# Mutations in a minibinder against a Myxococcota cell surface protein

Target, a cell surface protein from Myxococcota: MSTLRFPAWLSGVGLATLMSLTACGGDDASGEPGPGDDGQRDAGPPPAAASNPFADRVVSFQPGASAGFGQDLFPGVVLGPPRGEGSSAGSLDVLSLGKQGVIVLEFTDIAVVDGPGVDLLVFENAFTRFPETGVVAVSDDGVTWSEFPCDATNRPGGFPGCAGVKPVFSHPDNGISPTDPTVAGGDGFDLATLGVSRARFVRIRDSGANGYSGTSGGFDLDAVAVVNGVSLGSTP

Starting minibinder: QLPLSPEEKRLIEEHRREMKPVSAAIDQVQQRLDADPDDEEDLEEYAELAQLREAMAETFWIRRRAIRRKHREELRRQ

Folding the sequences together gives this model.
């Protein structure tokens, strides 16, 4: 149900035209699936992907002030693929960490390894001019941590080393690969910069330098993904 | 985990529909700021749009939580 009231900030935009466009939206009809099979001739379920590049469990979560958003969806909200809404809309399935809140995630079927370029993506669908930054650390044993430097007060420098700076484009519904750092969005982290060869855990801490109001304050975690990985249990 | 109910799906669709014009306005202001990053009127408009987006997100989450609570209660009564 659309409201008929218009805030003053929309007076120059022609809001009535935008409302008409939404009423005429028939363009979201998906293409027809063919009348044929999608592989269902075999009675068994399709094989699970050989590896799941996303976090498998939350080891711990300690929310900070102004957290709350997404907690009813916890823990699944931060597991699995990102659900990005692009550069100009907020993501719907995120977990607010709150001020200096901390979350620790575990990969149980694939580990992050030091490969070419970006090895790990952290997805927080940043609002382009108001990023909410997070500090990323990695660990192979959940005890010894290596932390990426994050300059959370350096807006002119683009908050180097922080998560939560770039918007998220990858979504299960749009086919953008969540493990391709050239298209997925999010913030990339290269283990080589820490001298780390492998990680099974990721820790994200709200930087403490963000906006904190309501229940969606601070870093809003969508997902993490392995870009360069090895199956856990692989024999060397 | 709780599967999406029809009511929850309708809320998500409604939110996306209402967000579309706001996102378009943000995109337009961002394009102007890309060309002139220090324009004070555009920076103010961007901040106002950001505040609107945050308010819509808060409202969406409050409504989603209420729908999900009702759905869980209905399933418990089965």
């Amino acid at each position: 149900m659309s409201t008929l009231r218009f805030p003053a900030w929309l007076s120059g935009v022609g809001l009535a035209t935008l409302m008409s466009l939404t009423a005429c939206g028939g363009d979201d009809a998906s293409g027809e699936p063919g009348p044929g099979d999608d592989g269902q001739r075999d009675a068994g379920p399709p094989p699970a992907a050989a590896s799941n590049p996303f976090a498998d469990r939350v080891v711990s979560f300690q929310p900070g002030a102004s957290a709350g958003f997404g907690q009813d969806l916890f823990p699944g909200v931060v597991l699995g693929p990102p659900r990005g809404e692009g550069s100009s809309a907020g993501s719907l399935d995120v977990l607010s960490l709150g001020k200096q809140g901390v979350i620790v995630l575990e990969f149980t079927d694939i580990a992050v390894v030091d490969g070419p370029g970006v090895d790990l993506l952290v997805f927080e669908n940043a609002f382009t001019r108001f990023p909410e930054t997070g500090v990323v650390a990695v660990s192979d044993d959940g005890v010894t941590w290596s932390e990426f430097p994050c300059d959370a007060t350096n807006r002119p420098g683009g908050f180097p080393g922080c998560a939560g700076v770039k918007p998220v484009f990858s979504h299960p519904d749009n086919g953008i690969s969540p493990t391709d750092p050239t298209v997925a969005g999010g913030d990339g982290f290269d283990l080589a910069t820490l001298g780390v060869s492998r990680a099974r855990f990721v820790r994200i801490r709200d930087s403490g330098a963000n906006g904190y109001s309501g229940t969606s304050g601070g870093f809003d975690l969508d997902a993490v993904a392995v870009v360069n990985g090895v199956s856990l249990g692989s024999t060397p | 985990q709780l599967p999406l109910s029809p009511e929850e799906k309708r809320l998500i669709e409604e939110h996306r529909r209402e967000m579309k014009p706001v996102s378009a306005a943000i995109d337009q202001v961002q394009q102007r700021l890309d060309a002139d990053p220090d324009d004070e009127e555009d920076l103010e408009e961007y901040a106002e749009l950001a505040q609107l987006r945050e308010a819509m997100a808060e409202t969406f989450w409050i409504r989603r939580r209420a729908i999900r609570r009702k759905h869980r209660e209905e399933l418990r009564r089965q």

All structures and binding effects described here were predicted, not measured.

## 1. W61H

W61H was predicted to reduce binding. Binder Trp61, on helix 2, had rested against the target's Gly68–Phe69–Gly70 loop. The smaller histidine may have covered this loop poorly, but the candidate could not be placed reliably. The starting design remained the reference.

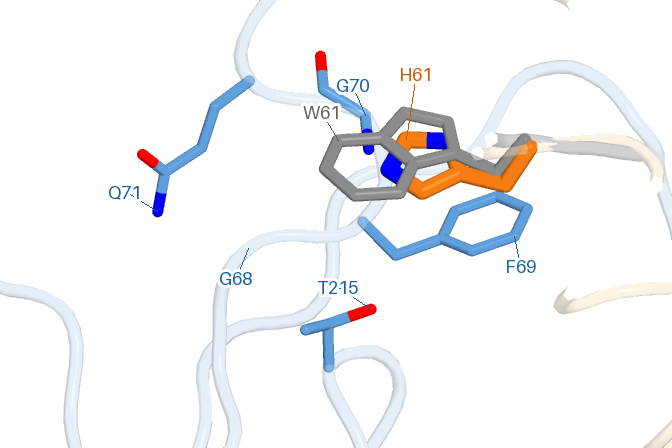
W61H, laid onto the earlier pose near target Phe69 and Gly70, with the old side chain gray, the new one orange and target residues blue. Here and below, any dashes link polar atoms that lie close in one sampled model; a bond that most other predictions lack is treated as absent in the text.

## 2. A57M and W61D

The A57M and W61D pair seemed to help predicted binding. Binder Ala57 had only grazed target Phe69, whereas the longer methionine lay against Phe69, Gly90 and Leu92. Binder Asp61 kept the Phe69 contact. Methionine may have replaced some of the nonpolar surface lost with tryptophan, although neither mutation was isolated. This candidate became the reference.

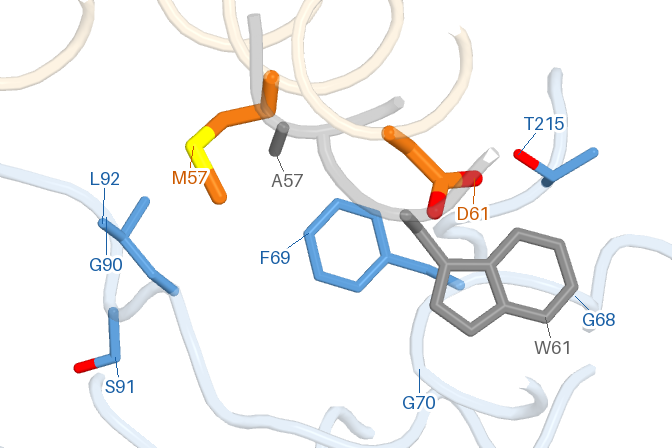
A57M and W61D with target Phe69, Gly70, Gly90 and Leu92.

## 3. E58Q and R64K

When E58Q and R64K were introduced, the predicted complex was far weaker. Binder Glu58 had skirted target Ser213–Ser216, while binder Arg64 had contacted target Leu73 and formed a salt bridge with Asp93. Lysine kept the charge but lacked arginine's broad hydrogen-bonding group. No dependable pose emerged, either mutation could have been responsible, and both were discarded.

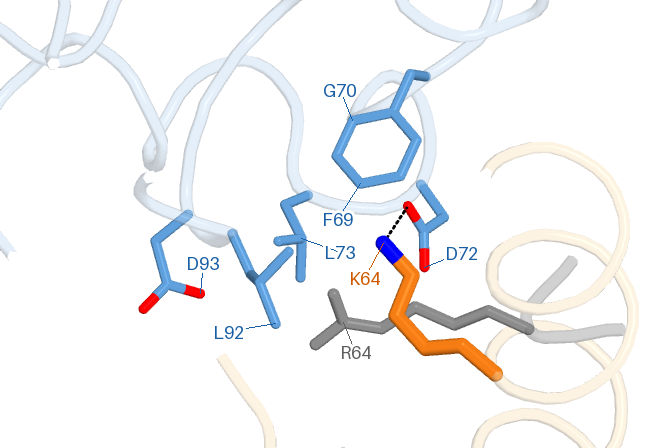
R64K with target Leu73, Leu92 and Asp93.

## 4. P21K, S23N, Q51E and R72L

Predicted affinity with P21K, S23N, Q51E and R72L was essentially unaltered. Binder Asn23 preserved a hydrogen bond to the target's Ser88 backbone and reached Phe127, while binder Lys21 and Glu51 contributed little contact. Binder Leu72 gave up the salt bridge to target Asp72, but binder Asp27 gained one to target Arg129. Gains and losses may have cancelled, and the reference was kept.

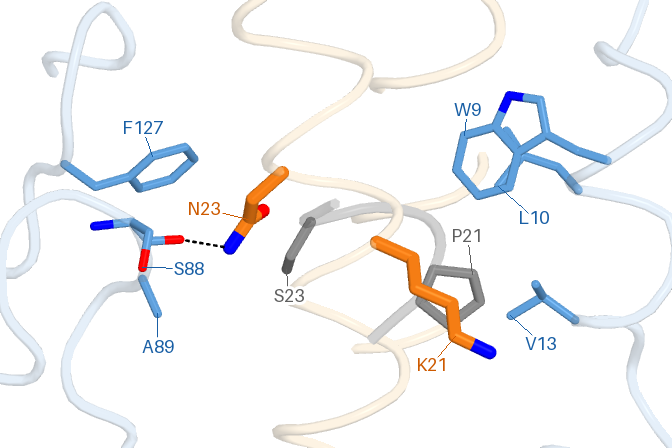
S23N and P21K with target Trp9, Ser88 and Phe127.

## 5. R64N

The predicted call for R64N was reduced binding. The short, neutral asparagine retained neither the contact with target Leu73 nor the salt bridge to target Asp93. Together with candidate 3, this suggested that the site suited arginine's combination of reach, charge and hydrogen bonding. The binder kept Arg64.

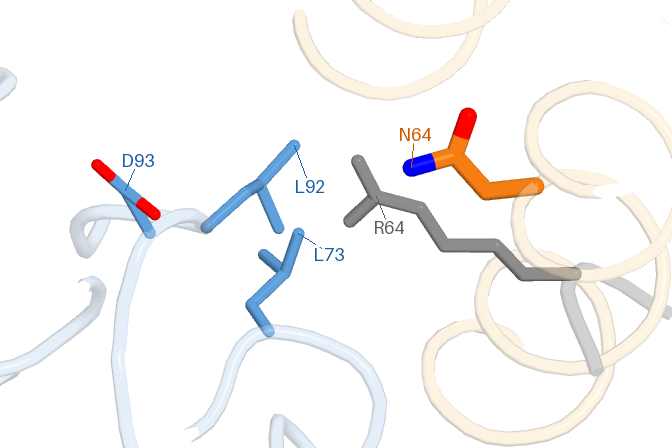
R64N with target Leu73, Leu92 and Asp93.

## 6. E14Q and R65V

The E14Q and R65V changes appeared to help in the prediction. Binder position 14 made no lasting contact before or after. Binder Val65 settled against target Asp72, which arginine had scarcely reached, and the shifted pose let binder Glu54 hydrogen-bond to target Ser216. A closer fit was a plausible, unproven explanation. Both mutations entered the reference.

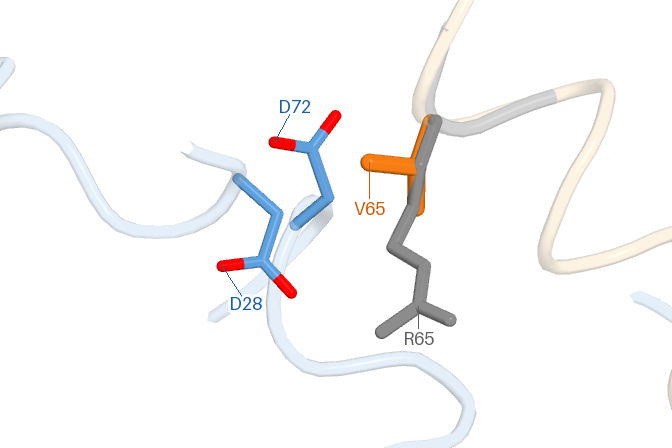
R65V near target Asp72, with the old binder laid onto the new pose.

## 7. H15Y, E18D, M19A and Q30D

With H15Y, E18D, M19A and Q30D introduced, the modelled complex was tighter. On binder helix 1, Tyr15 maintained the contact with target Leu92, while positions 18 and 19 lost only marginal contacts. Binder Gln30 had leaned on target Thr128 and Arg129; aspartate formed a salt bridge and a backbone hydrogen bond with Arg129. Charge pairing probably contributed, though it was not tested alone. All four were carried forward.

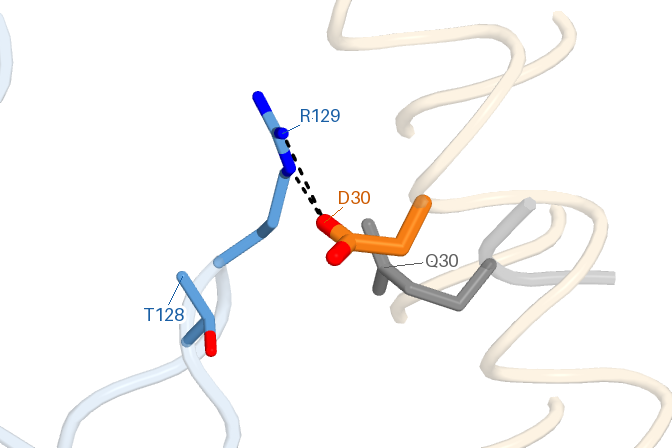
Q30D with target Thr128 and Arg129.

## 8. Y15F and Y46F

Predicted affinity with Y15F and Y46F was compromised. Each mutation removed a hydroxyl group. Binder Phe15 still met target Leu92, but binder Phe46 lost tyrosine's hydrogen bonds to the target's Thr128 and Arg129 backbone, along with its Phe127 contact. This pointed to position 46 as the likelier cause, although contacts elsewhere also changed. Both tyrosines were retained.

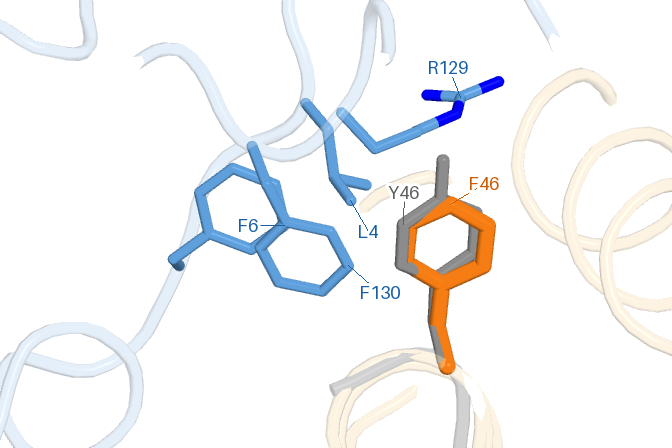
Y46F near target Arg129 and Phe130, with the old binder laid onto the new pose.

## 9. L33Y and E48A

L33Y with E48A was predicted to do little to binding. Binder Tyr33 lay against target Arg129 as leucine had, and binder position 48 stayed clear of the target. The larger ring apparently offered no net advantage, so the reference was unchanged.

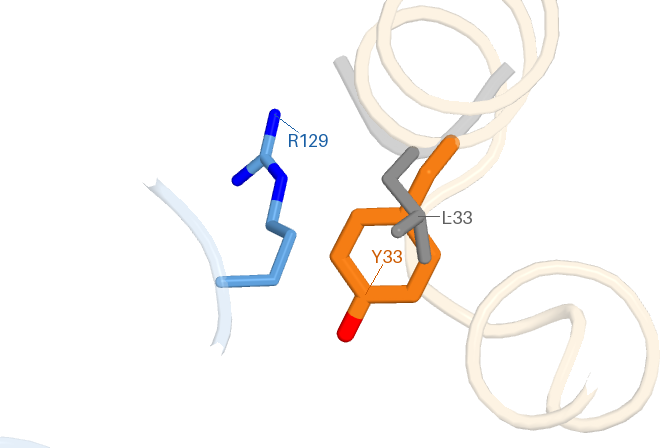
L33Y with target Arg129.

## 10. D30Q, Y46E, R53S and R68F

The D30Q, Y46E, R53S and R68F changes seemed to hurt predicted binding severely. They removed the groups behind salt bridges from binder Asp30 to target Arg129 and from binder Arg68 to target Asp72. The binder also lost the Tyr46 ring and the long Arg53 side chain, both neighbors of target Phe127. The pose was too uncertain to apportion the damage, and none was kept.

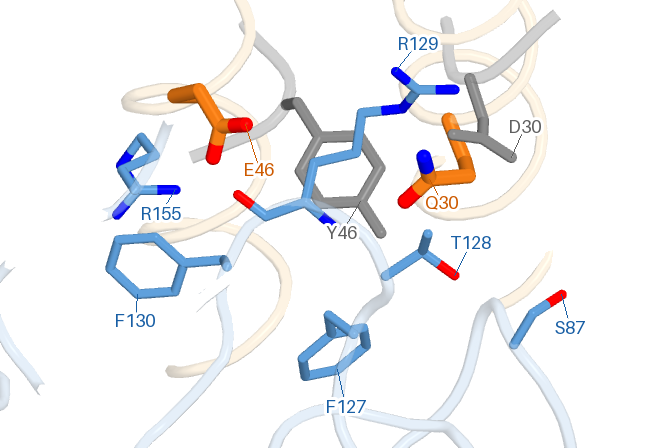
Y46E and D30Q, laid onto the earlier pose near target Phe127, Thr128, Arg129 and Phe130.

## 11. D34S and Y46D

When D34S and Y46D were introduced, the computed complex was much weaker. Binder Ser34 made a hydrogen bond to target Arg129 in place of a salt bridge. Binder Asp46 lost its hold on the target's Phe127–Phe130 loop, and the binder sat differently. Every candidate lacking Tyr46 had fared worse, suggesting that both ring and hydroxyl mattered, though other mutations always accompanied its loss. The reference stood.

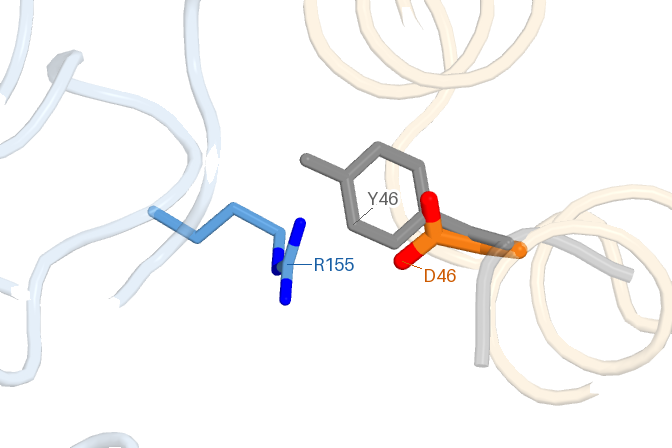
Y46D with target Arg155, with the old binder laid onto the new pose.

## 12. R53N

Predicted affinity with R53N was improved. Binder Arg53 had hydrogen-bonded to the target's Ser88 backbone and contacted Ala89 and Phe127. Asparagine kept the Phe127 contact and bonded to the Gly90 backbone instead. A compact amide may have fitted this loop more comfortably than a long cation. This candidate became the reference.

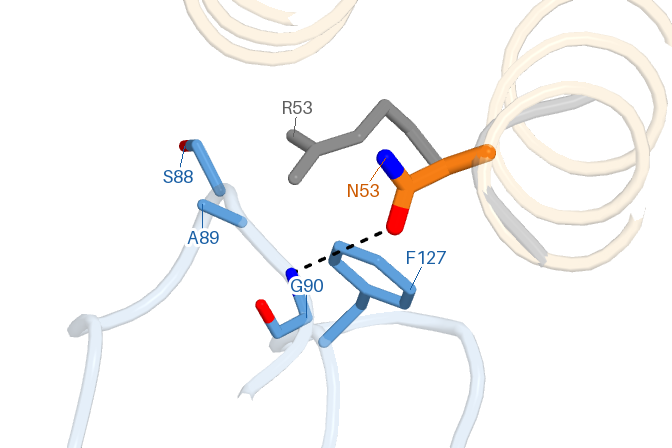
R53N with target Ser88, Ala89, Gly90 and Phe127.

## 13. D61L

The predicted call for D61L was sharply reduced binding. Leucine still touched target Phe69 but could not make the hydrogen bond that binder Asp61 now formed with the target's Gly70 backbone. Binder Tyr46 and Ala50 also slipped off target Phe127. Given the histidine result, polarity alone seemed insufficient here; aspartate's geometry or charge may have mattered. Asp61 was retained.

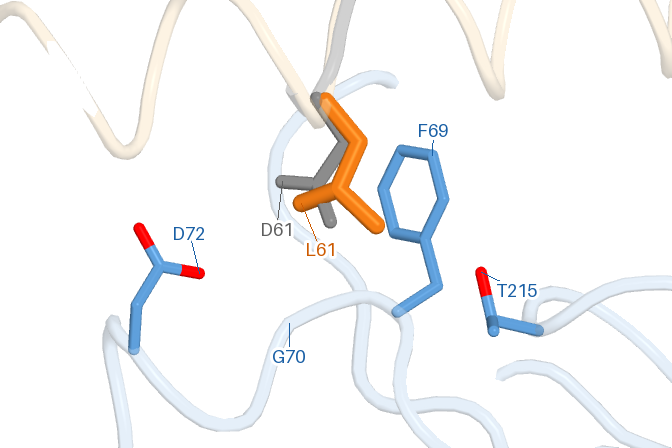
D61L near target Phe69 and Gly70, with the old binder laid onto the new pose.

## 14. V65I

The V65I change seemed to make little difference to predicted binding. Both branched side chains rested on target Asp72, and the extra carbon found no new partner. The binder kept Val65.

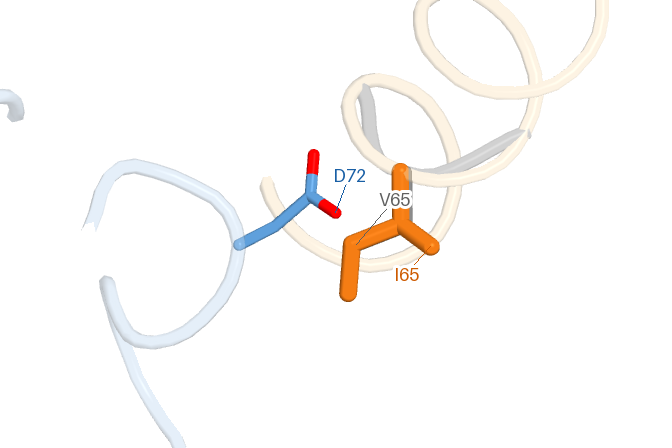
V65I near target Asp72, with the old binder laid onto the new pose.

## 15. E54Y and E58D

With E54Y and E58D introduced, the predicted complex was tighter. Binder Glu54 had sat near the similarly charged target Glu132. Tyrosine instead hydrogen-bonded to Glu132 and nestled among target Phe127, Phe130 and Tyr212. Binder Asp58 preserved glutamate's hydrogen bonding to target Thr215 and Ser216 and extended it to Tyr212. Relieved repulsion and added aromatic contact probably both helped, though the mutations were not separated. Both were adopted.

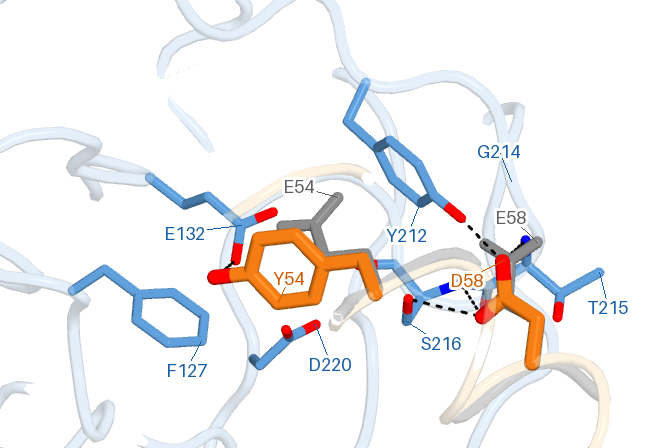
E54Y and E58D near target Phe127, Glu132, Tyr212, Thr215 and Ser216, with the old binder laid onto the new pose.

## Final design

Candidate 15 was the best overall, with a confidently modelled interface and far better predicted binding than the start. It carried E14Q, H15Y, E18D, M19A, Q30D, R53N, E54Y, A57M, E58D, W61D and R65V.

Final sequence: QLPLSPEEKRLIEQYRRDAKPVSAAIDQVDQRLDADPDDEEDLEEYAELAQLNYAMMDTFDIRRVAIRRKHREELRRQ

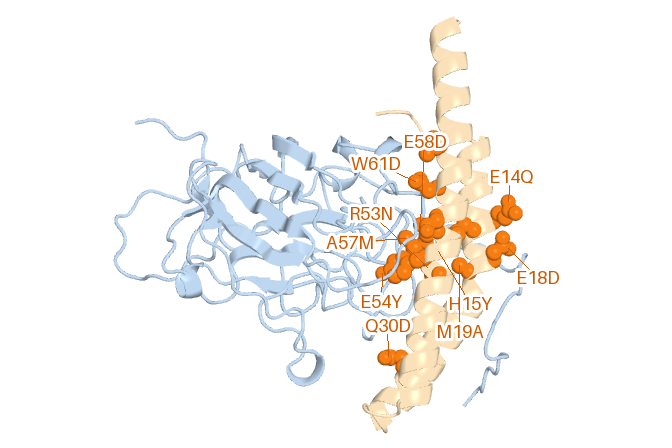
The final complex, with the target pale blue, the binder pale orange and side chains differing from the start as orange spheres.

## What the predictions favored

The predictions favored tyrosines at binder positions 46 and 54, covering target Phe127 and Phe130 while hydrogen-bonding nearby. Short polar side chains suited the target's loops: binder Asn53 by Gly90, Asp58 by Tyr212–Ser216 and Asp61 by Gly70. Binder Met57 supplied nonpolar contact with target Phe69. Binder Asp30 and Asp34 complemented target Arg129, while binder Arg64, Val65 and Arg68 engaged the region around target Asp72 and Leu73.

The predictions disfavored replacing binder Arg64 or placing histidine or leucine at position 61. Evidence from combined mutations also argued against losing Tyr46 or leaving an acid at position 54 beside target Glu132. Extra bulk at binder positions 33 and 65 brought no evident gain.